The surface we set out to cover lies on the mannitol-specific phosphotransferase enzyme IIA component from Bacillota. It is a patch of loops and flanking helices, where methionines, leucines and isoleucines sit among histidines and charged side chains. Our binder was an antibody Fv.

Here is the target: MVKEGIRLGQAPVSKEEAIQAAGELLHELGYVDESYVDAMQEREKLITTYMGMGVAIPHGTSQAKGTVKKTGIVFLQYPQGVDFGDEKAQLVFGIAGIGEEHLNLLAKICEALEDEEVLEKMKTTDDLDWVMERLS

And here is the starting binder: VH: EVQLVESGGGLVQPGGSLRLSCAASGFNFEMYPMNWVRQAPGKGLEWVGQIVIKAQSYTTHYAESVKGRFTISRDDSKNSLYLQMNSLKTEDTAVYYCARDIADHPGLMDYWGQGTTVTVSS VL: DIVMTQTPLSLSVTPGQPASISCKSSQSLENDLLGRSPNWVLQKPGQSPQRLIYEISNRASGVPDRFSGSGSGTDFTLKISRVEAEDVGVYYCMQNKLPYTFGQGTKLEIK

In silico complex, binder last:
Amino acid sequence: MVKEGIRLGQAPVSKEEAIQAAGELLHELGYVDESYVDAMQEREKLITTYMGMGVAIPHGTSQAKGTVKKTGIVFLQYPQGVDFGDEKAQLVFGIAGIGEEHLNLLAKICEALEDEEVLEKMKTTDDLDWVMERLS
Amino acid sequence: EVQLVESGGGLVQPGGSLRLSCAASGFNFEMYPMNWVRQAPGKGLEWVGQIVIKAQSYTTHYAESVKGRFTISRDDSKNSLYLQMNSLKTEDTAVYYCARDIADHPGLMDYWGQGTTVTVSS
Amino acid sequence: DIVMTQTPLSLSVTPGQPASISCKSSQSLENDLLGRSPNWVLQKPGQSPQRLIYEISNRASGVPDRFSGSGSGTDFTLKISRVEAEDVGVYYCMQNKLPYTFGQGTKLEIK
């Protein structure tokens, strides 16, 4: 995770806009081809990438894995929440991974957020260094 | 650490009912789809069914061999997965495992419990 | 339901020699947008199953690199380049299009 991949305090947007923003940041940082961004939108339509507890993990379809240039995560924080159906996501993690690295990234995110105090603070904090420390 | 512990197995007569539980710890249970898989004595693995997460409306899916007789449910506040088995048959005799799915990789079962034995016999 | 057929069903191997297990599906496993399969699972004697290979060819964490998976369409293979005593057990392939189905299992024994 790099500091340039973290966007705190984002204004409310639609689910599609949040996924788009995560994908465009992954592309901007050189993790993915532009086509991966569209694949992230398609993946959400198959089965939502919202995991509960205010956390969403947008990522591309399995067929789009060939468009991943390098493994990486971006994090966009929406303190007011993005509507993912019946619940809102405040923590939006864009994920691009090569092979096993994708599962390792997901595992690190889930482990970092296991502590409910950390999870709740991450929804609203403006402390970038604190976020970097917890997600590294 | 991730732990899954099944319980509720036992001896039951054909036509009877039994409820299995799977207690989860060491992870945020509500973020993971869950499966039941069984293994009859001396036989291979057979998928029984799954329940997905709240965000996916707790949708359930079942193997044809148990459809209409078995019901999978979960209580995220208790970190618990359940299998209600009705109209039991001798062919339902097996060790029953719960297995954790990975949220974004359906059908990839990364942790398994130790199993609980169900015996359906007259 | 997709039928997964494993061959051989039993395999006896001298330590240090290779082993190869075939898994064939009754339908193509291509075009799976949510995740590819088969996965491979190992059940060691007296133990619960454990994941070994996922999405055809990716080793799970902690799995030695002597294990490899390959294949496409309906034909898939698990290979062990040099069998060790700890590799004994029953190997299952599993496909992930609902309803999920396992192969019959391949029992690996040491000669």

All the structures and binding outcomes that follow were predicted by computer, and none was measured. H: and L: mark the binder's heavy and light chains, and residues without a prefix belong to the target. Numbering runs sequentially along each chain, not by an antibody scheme. Each design was made from the best one so far, the incumbent.

Under H:Ala55 to Leu, in CDR-H2, the predicted interface became far weaker. The alanine had rested against Tyr50, whereas the leucine variant could not be placed reliably. Perhaps there was room for only a small side chain.

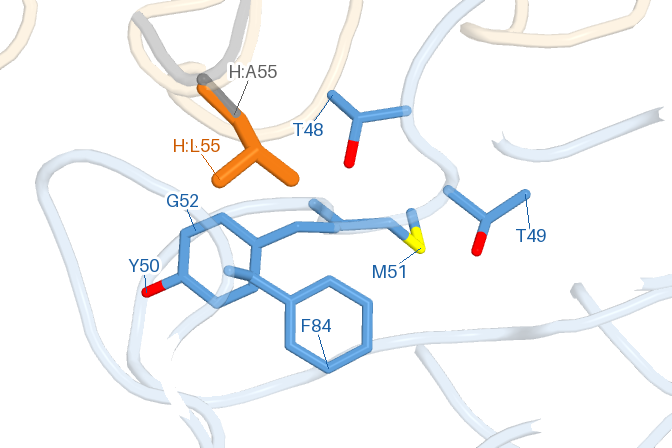
H:Ala55 to Leu is laid onto the earlier pose, with the old side chain gray, the new one orange, and target residues including Tyr50 and Met51 blue. The close-ups each come from a single predicted structure, whose polar contacts are dashed; the text follows the consensus of the predictions, so the two can differ.

Next door, H:Gln56 to Met weakened predicted binding. Both side chains lay against Ile47, so the contacts did not explain the loss.

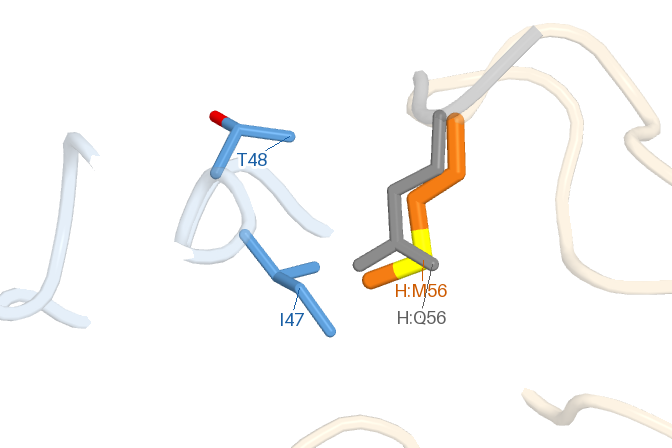
H:Gln56 to Met is shown with Ile47 and Thr48.

The binder with H:Asn28 to Arg, in CDR-H1, was computed to be weaker than the incumbent. The asparagine had touched Met53 and hydrogen-bonded to the backbone of Leu113. Arginine kept that bond and reached Glu114, but left Met53, and L:Asp32 lost its backbone hydrogen bond to Ser62. The longer reach apparently cost more than it gained.

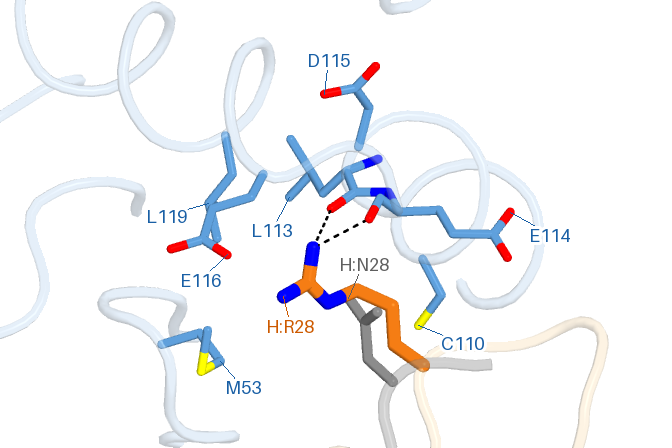
H:Asn28 to Arg is shown with Met53, Leu113 and Glu114.

Now, when it came to L:Asn31 to Asp, in CDR-L1, predicted binding got better, and this design became the incumbent. Either residue only grazed Gln63. The added negative charge may have helped, but no new contact accounted for the gain.

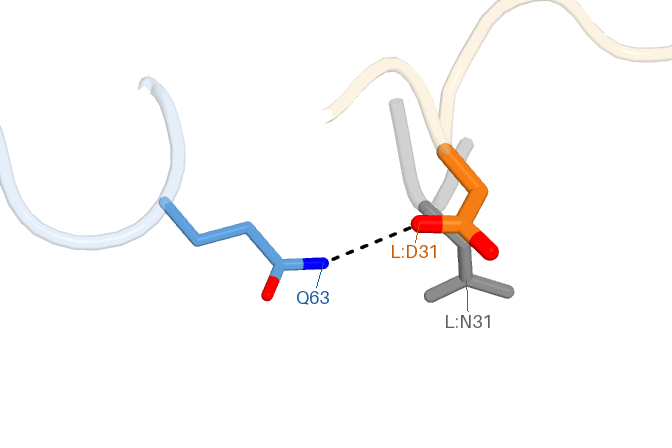
L:Asn31 to Asp appears beside Gln63.

Under H:Ile102 to Met, in CDR-H3, the modelled interface was about as strong as before, and the incumbent stayed. The side chain traded Leu103 for Leu106, while H:Asn28 picked up Glu114. One hydrophobic contact seemingly stood in for another.

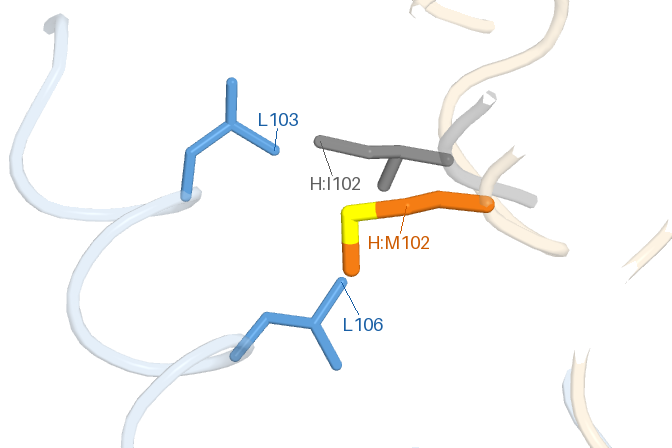
H:Ile102 to Met appears with Leu103 and Leu106.

A double mutation in the same loop, H:Ala103 to Val with H:Asp104 to Glu, weakened computed binding. The valine, like the alanine, hardly met the target. The glutamate kept the aspartate's contact with His59 and hydrogen bond to His102, and formed a salt bridge with Lys65, but gave up Ile57. Among other shifts, H:Asn28 lost Met53 and Leu113. Neither mutation could be blamed alone, but a new salt bridge did not ensure a better design.

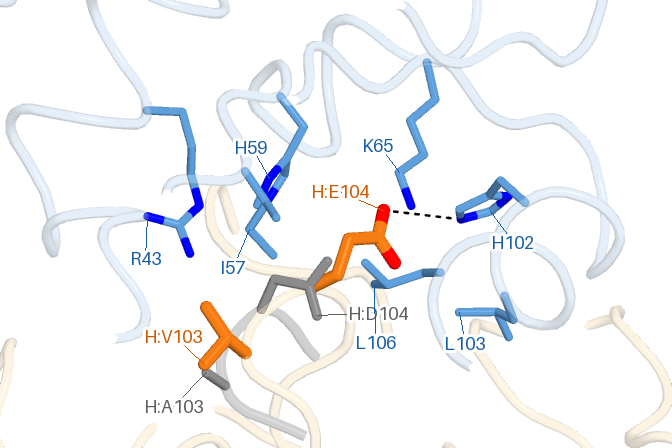
H:Ala103 to Val and H:Asp104 to Glu are shown with Arg43, Ile57, His59, Lys65 and His102.

The binder with L:Leu34 to Ile, in CDR-L1, was predicted to be comparable to the incumbent and was not kept. Both isomers nestled against Arg43, Leu46 and Ile47, suggesting that this patch accepted either hydrophobic shape.

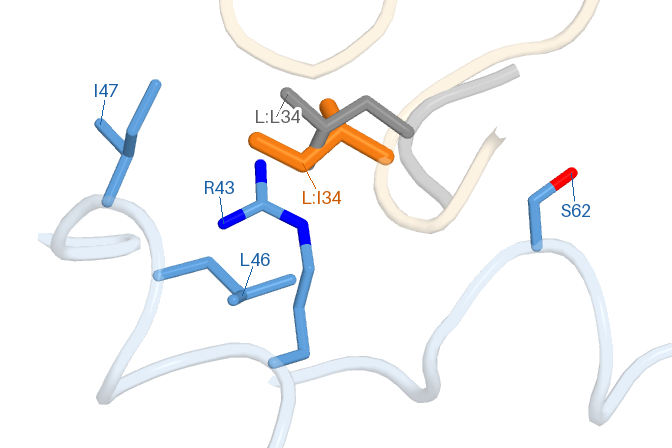
L:Leu34 to Ile appears with Arg43, Leu46 and Ile47.

When it came to H:Gln56 to Tyr, predicted binding got far worse. Tyrosine held on to Ile47, and added packing against Thr48 and a hydrogen bond to its backbone. Those contacts did not explain the drop, though the large ring may have been hard to accommodate.

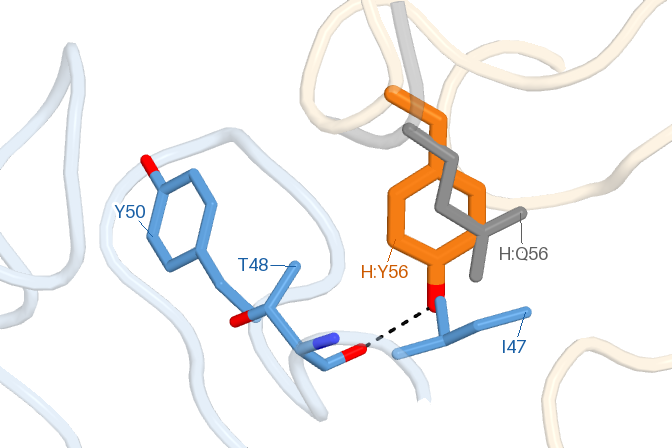
H:Gln56 to Tyr is shown with Ile47, Thr48 and Tyr50.

Under H:Asp104 to Val, the computed interface became far stronger, and we had a new incumbent. Valine gave up the hydrogen bond to His102, kept Ile57 and His59, added Thr49, and hydrogen-bonded through its backbone to Arg43. Elsewhere, H:Asn28 gained Glu114 and L:Leu33 gained a backbone hydrogen bond to Ser62, while H:Ile102 left Leu103. Burying a carboxylate means stripping away its water, which is costly, so this site plausibly preferred a compact, nonpolar side chain to either acid.

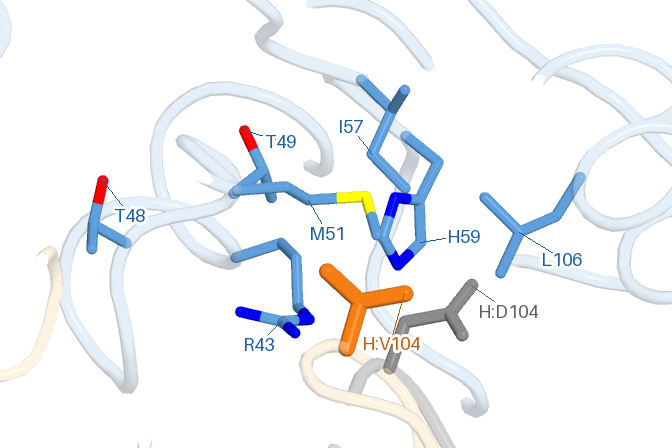
H:Asp104 to Val appears among Arg43, Thr49, Ile57 and His59.

A pair spanning both chains, H:Ala55 to Asn with L:Leu34 to Gln, greatly weakened predicted binding. The asparagine stayed on Tyr50, bonded to its backbone and reached Gly52, but neighbouring H:Lys54 lost its salt bridge with Glu87. The glutamine merely brushed Leu46, where leucine had covered Arg43, Leu46 and Ile47. Crowding in the heavy chain, lost hydrophobic packing in the light chain, or both could have been responsible.

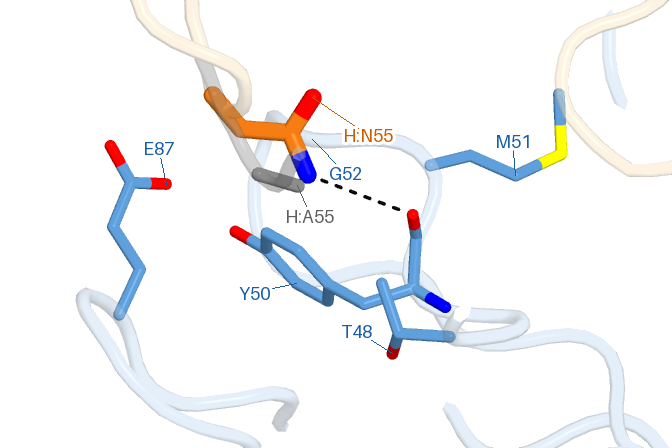
H:Ala55 to Asn is shown with Tyr50, Gly52 and Glu87.

The binder with H:Asn28 to Tyr was modelled as far weaker than the incumbent. By now the asparagine lay against Met53 and Glu114, bonding to the latter's backbone. Tyrosine kept all that and added Leu113, but H:Met31 came away from Met51. As with arginine, a bigger residue here may have disturbed the fit elsewhere.

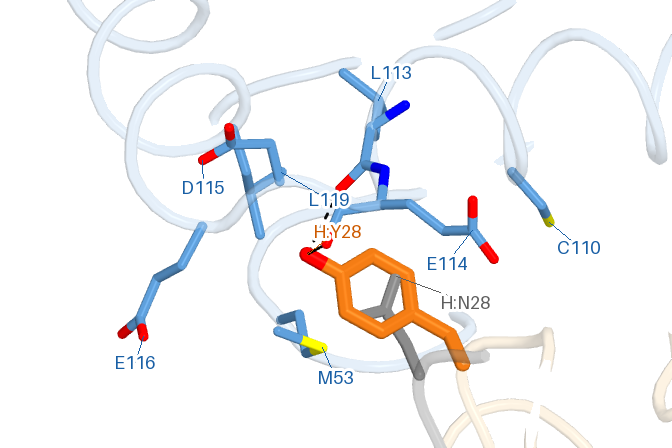
H:Asn28 to Tyr appears with Met53, Leu113 and Glu114.

As for H:Asp101 to Asn, in CDR-H3, predicted binding stayed about where it was, and the incumbent stood. Neither residue made lasting contact with the target, which may be why removing this charge mattered so little.

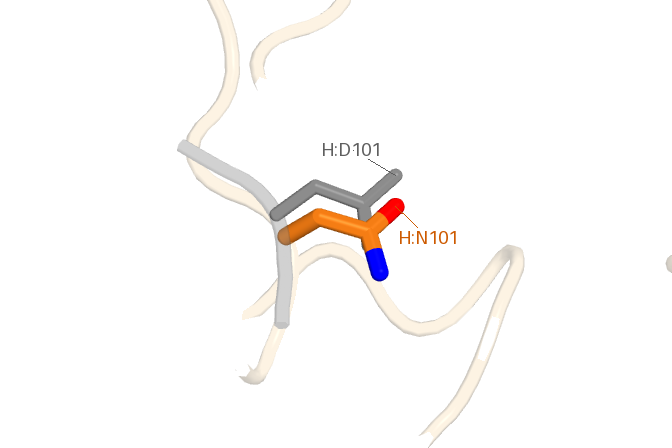
H:Asp101 to Asn is shown with no target residue near enough to draw.

Under H:Asn28 to Lys together with H:Tyr32 to Val, both in CDR-H1, the predicted interface became far weaker. Lysine reproduced the asparagine's contacts, while valine lost the tyrosine's packing against Cys110. That cast suspicion on the missing ring, although this design could not separate the mutations.

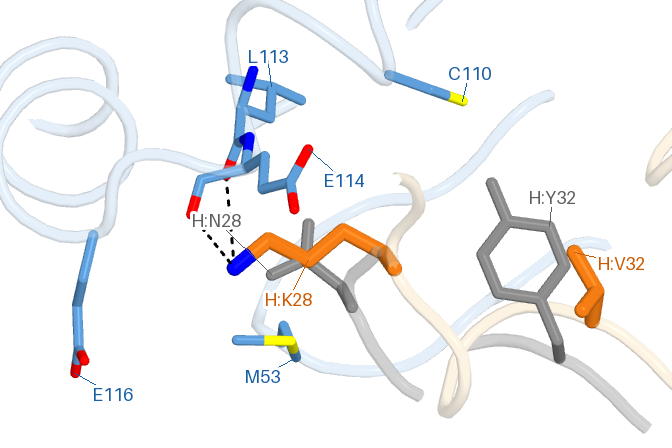
H:Asn28 to Lys and H:Tyr32 to Val appear with Met53, Cys110 and Glu114.

Back in CDR-H2, H:Gln56 to His left computed binding much as it was and was not carried forward. Histidine kept Ile47 and added hydrogen bonds to the backbones of Thr48 and Tyr50, while L:Asp32 lost its bond to Ser62. Set beside methionine and tyrosine, this suggested a preference for a polar side chain of moderate size.

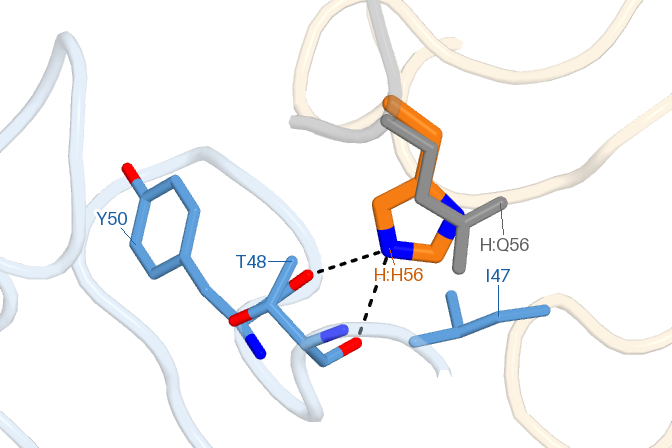
H:Gln56 to His is shown with Ile47, Thr48 and Tyr50.

The binder with H:Tyr32 to Leu was predicted to be far weaker than the incumbent. Leucine lost Cys110 and only skimmed Met51, and H:Val104 slipped off Thr49. Replacing the tyrosine was therefore damaging by itself, perhaps because its ring both reached the target and supported CDR-H3.

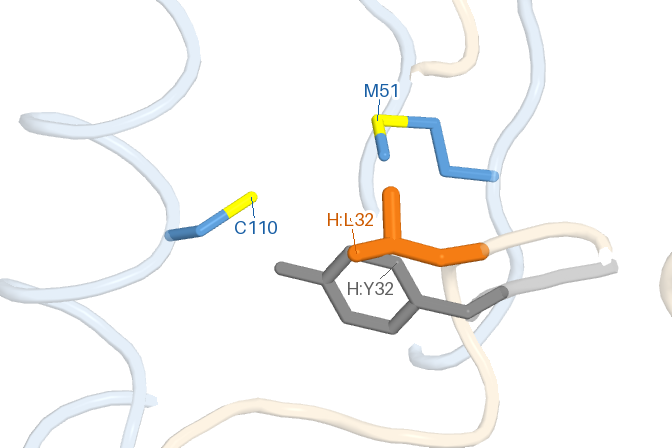
H:Tyr32 to Leu appears with Met51 and Cys110.

Now, when it came to H:Val52 to Ser in CDR-H2 with L:Pro38 to Leu in CDR-L1, predicted binding got better, and this design took over. Neither position held a stable target contact before or after, but L:Arg36 no longer sat close to the like charge of Lys65. Altered loop shapes may have eased that repulsion, though neither mutation could be credited alone.

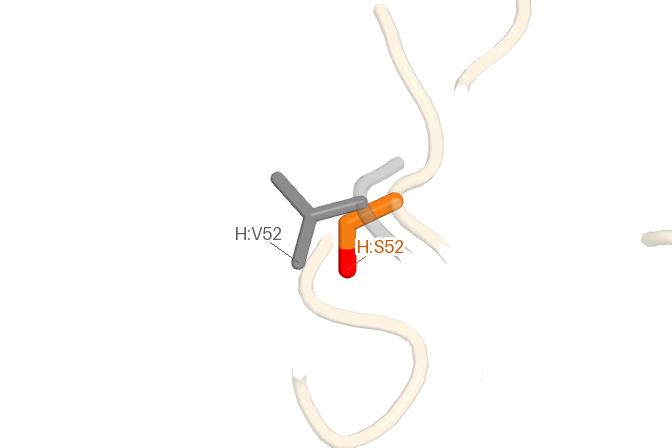
H:Val52 to Ser is shown with no target residue close enough to draw.

That design was the best overall, with a confidently modelled interface and far better predicted binding than the start. It carried L:Asn31 to Asp, H:Asp104 to Val, H:Val52 to Ser and L:Pro38 to Leu.

Here is its sequence: VH: EVQLVESGGGLVQPGGSLRLSCAASGFNFEMYPMNWVRQAPGKGLEWVGQISIKAQSYTTHYAESVKGRFTISRDDSKNSLYLQMNSLKTEDTAVYYCARDIAVHPGLMDYWGQGTTVTVSS VL: DIVMTQTPLSLSVTPGQPASISCKSSQSLEDDLLGRSLNWVLQKPGQSPQRLIYEISNRASGVPDRFSGSGSGTDFTLKISRVEAEDVGVYYCMQNKLPYTFGQGTKLEIK

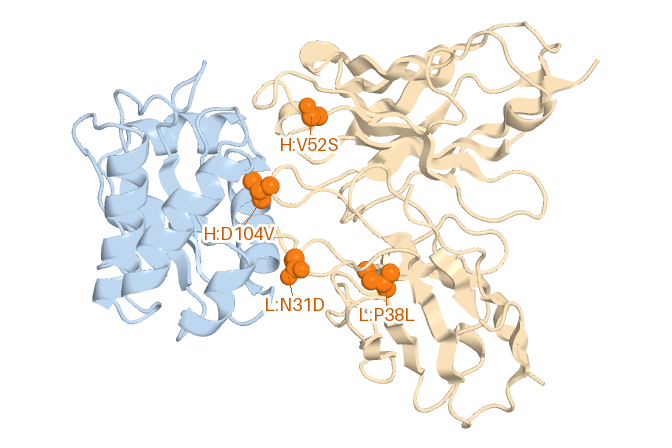
The whole final complex shows the target in pale blue, the binder in pale orange, and the side chains changed from the start as orange spheres.

So what did this target want? Above all, the predictions favored compact, nonpolar H:Val104 against Thr49, Ile57 and His59. Around it they favored aromatic H:Tyr32 near Cys110, small H:Ala55 on Tyr50, short, polar H:Asn28 by Met53, glutamine or histidine at H:56, and leucine or isoleucine at L:34 against Leu46 and Ile47. They also favored L:Asp31 at the rim, and H:Ser52 with L:Leu38 as a pair away from direct contact.

Other parts of the modelled interface were never varied: H:Met31 on Met51, Met53 and Val55, H:His105 and H:Leu108 on Leu103, the salt bridge from H:Lys54 to Glu87, and the CDR-L1 backbone bonds to Ser62.

The predictions argued against an acid at H:104, bulk at H:28 or H:55, methionine or tyrosine at H:56, and an aliphatic replacement for H:Tyr32. On this surface, a larger side chain often collected extra contacts and still lowered predicted binding.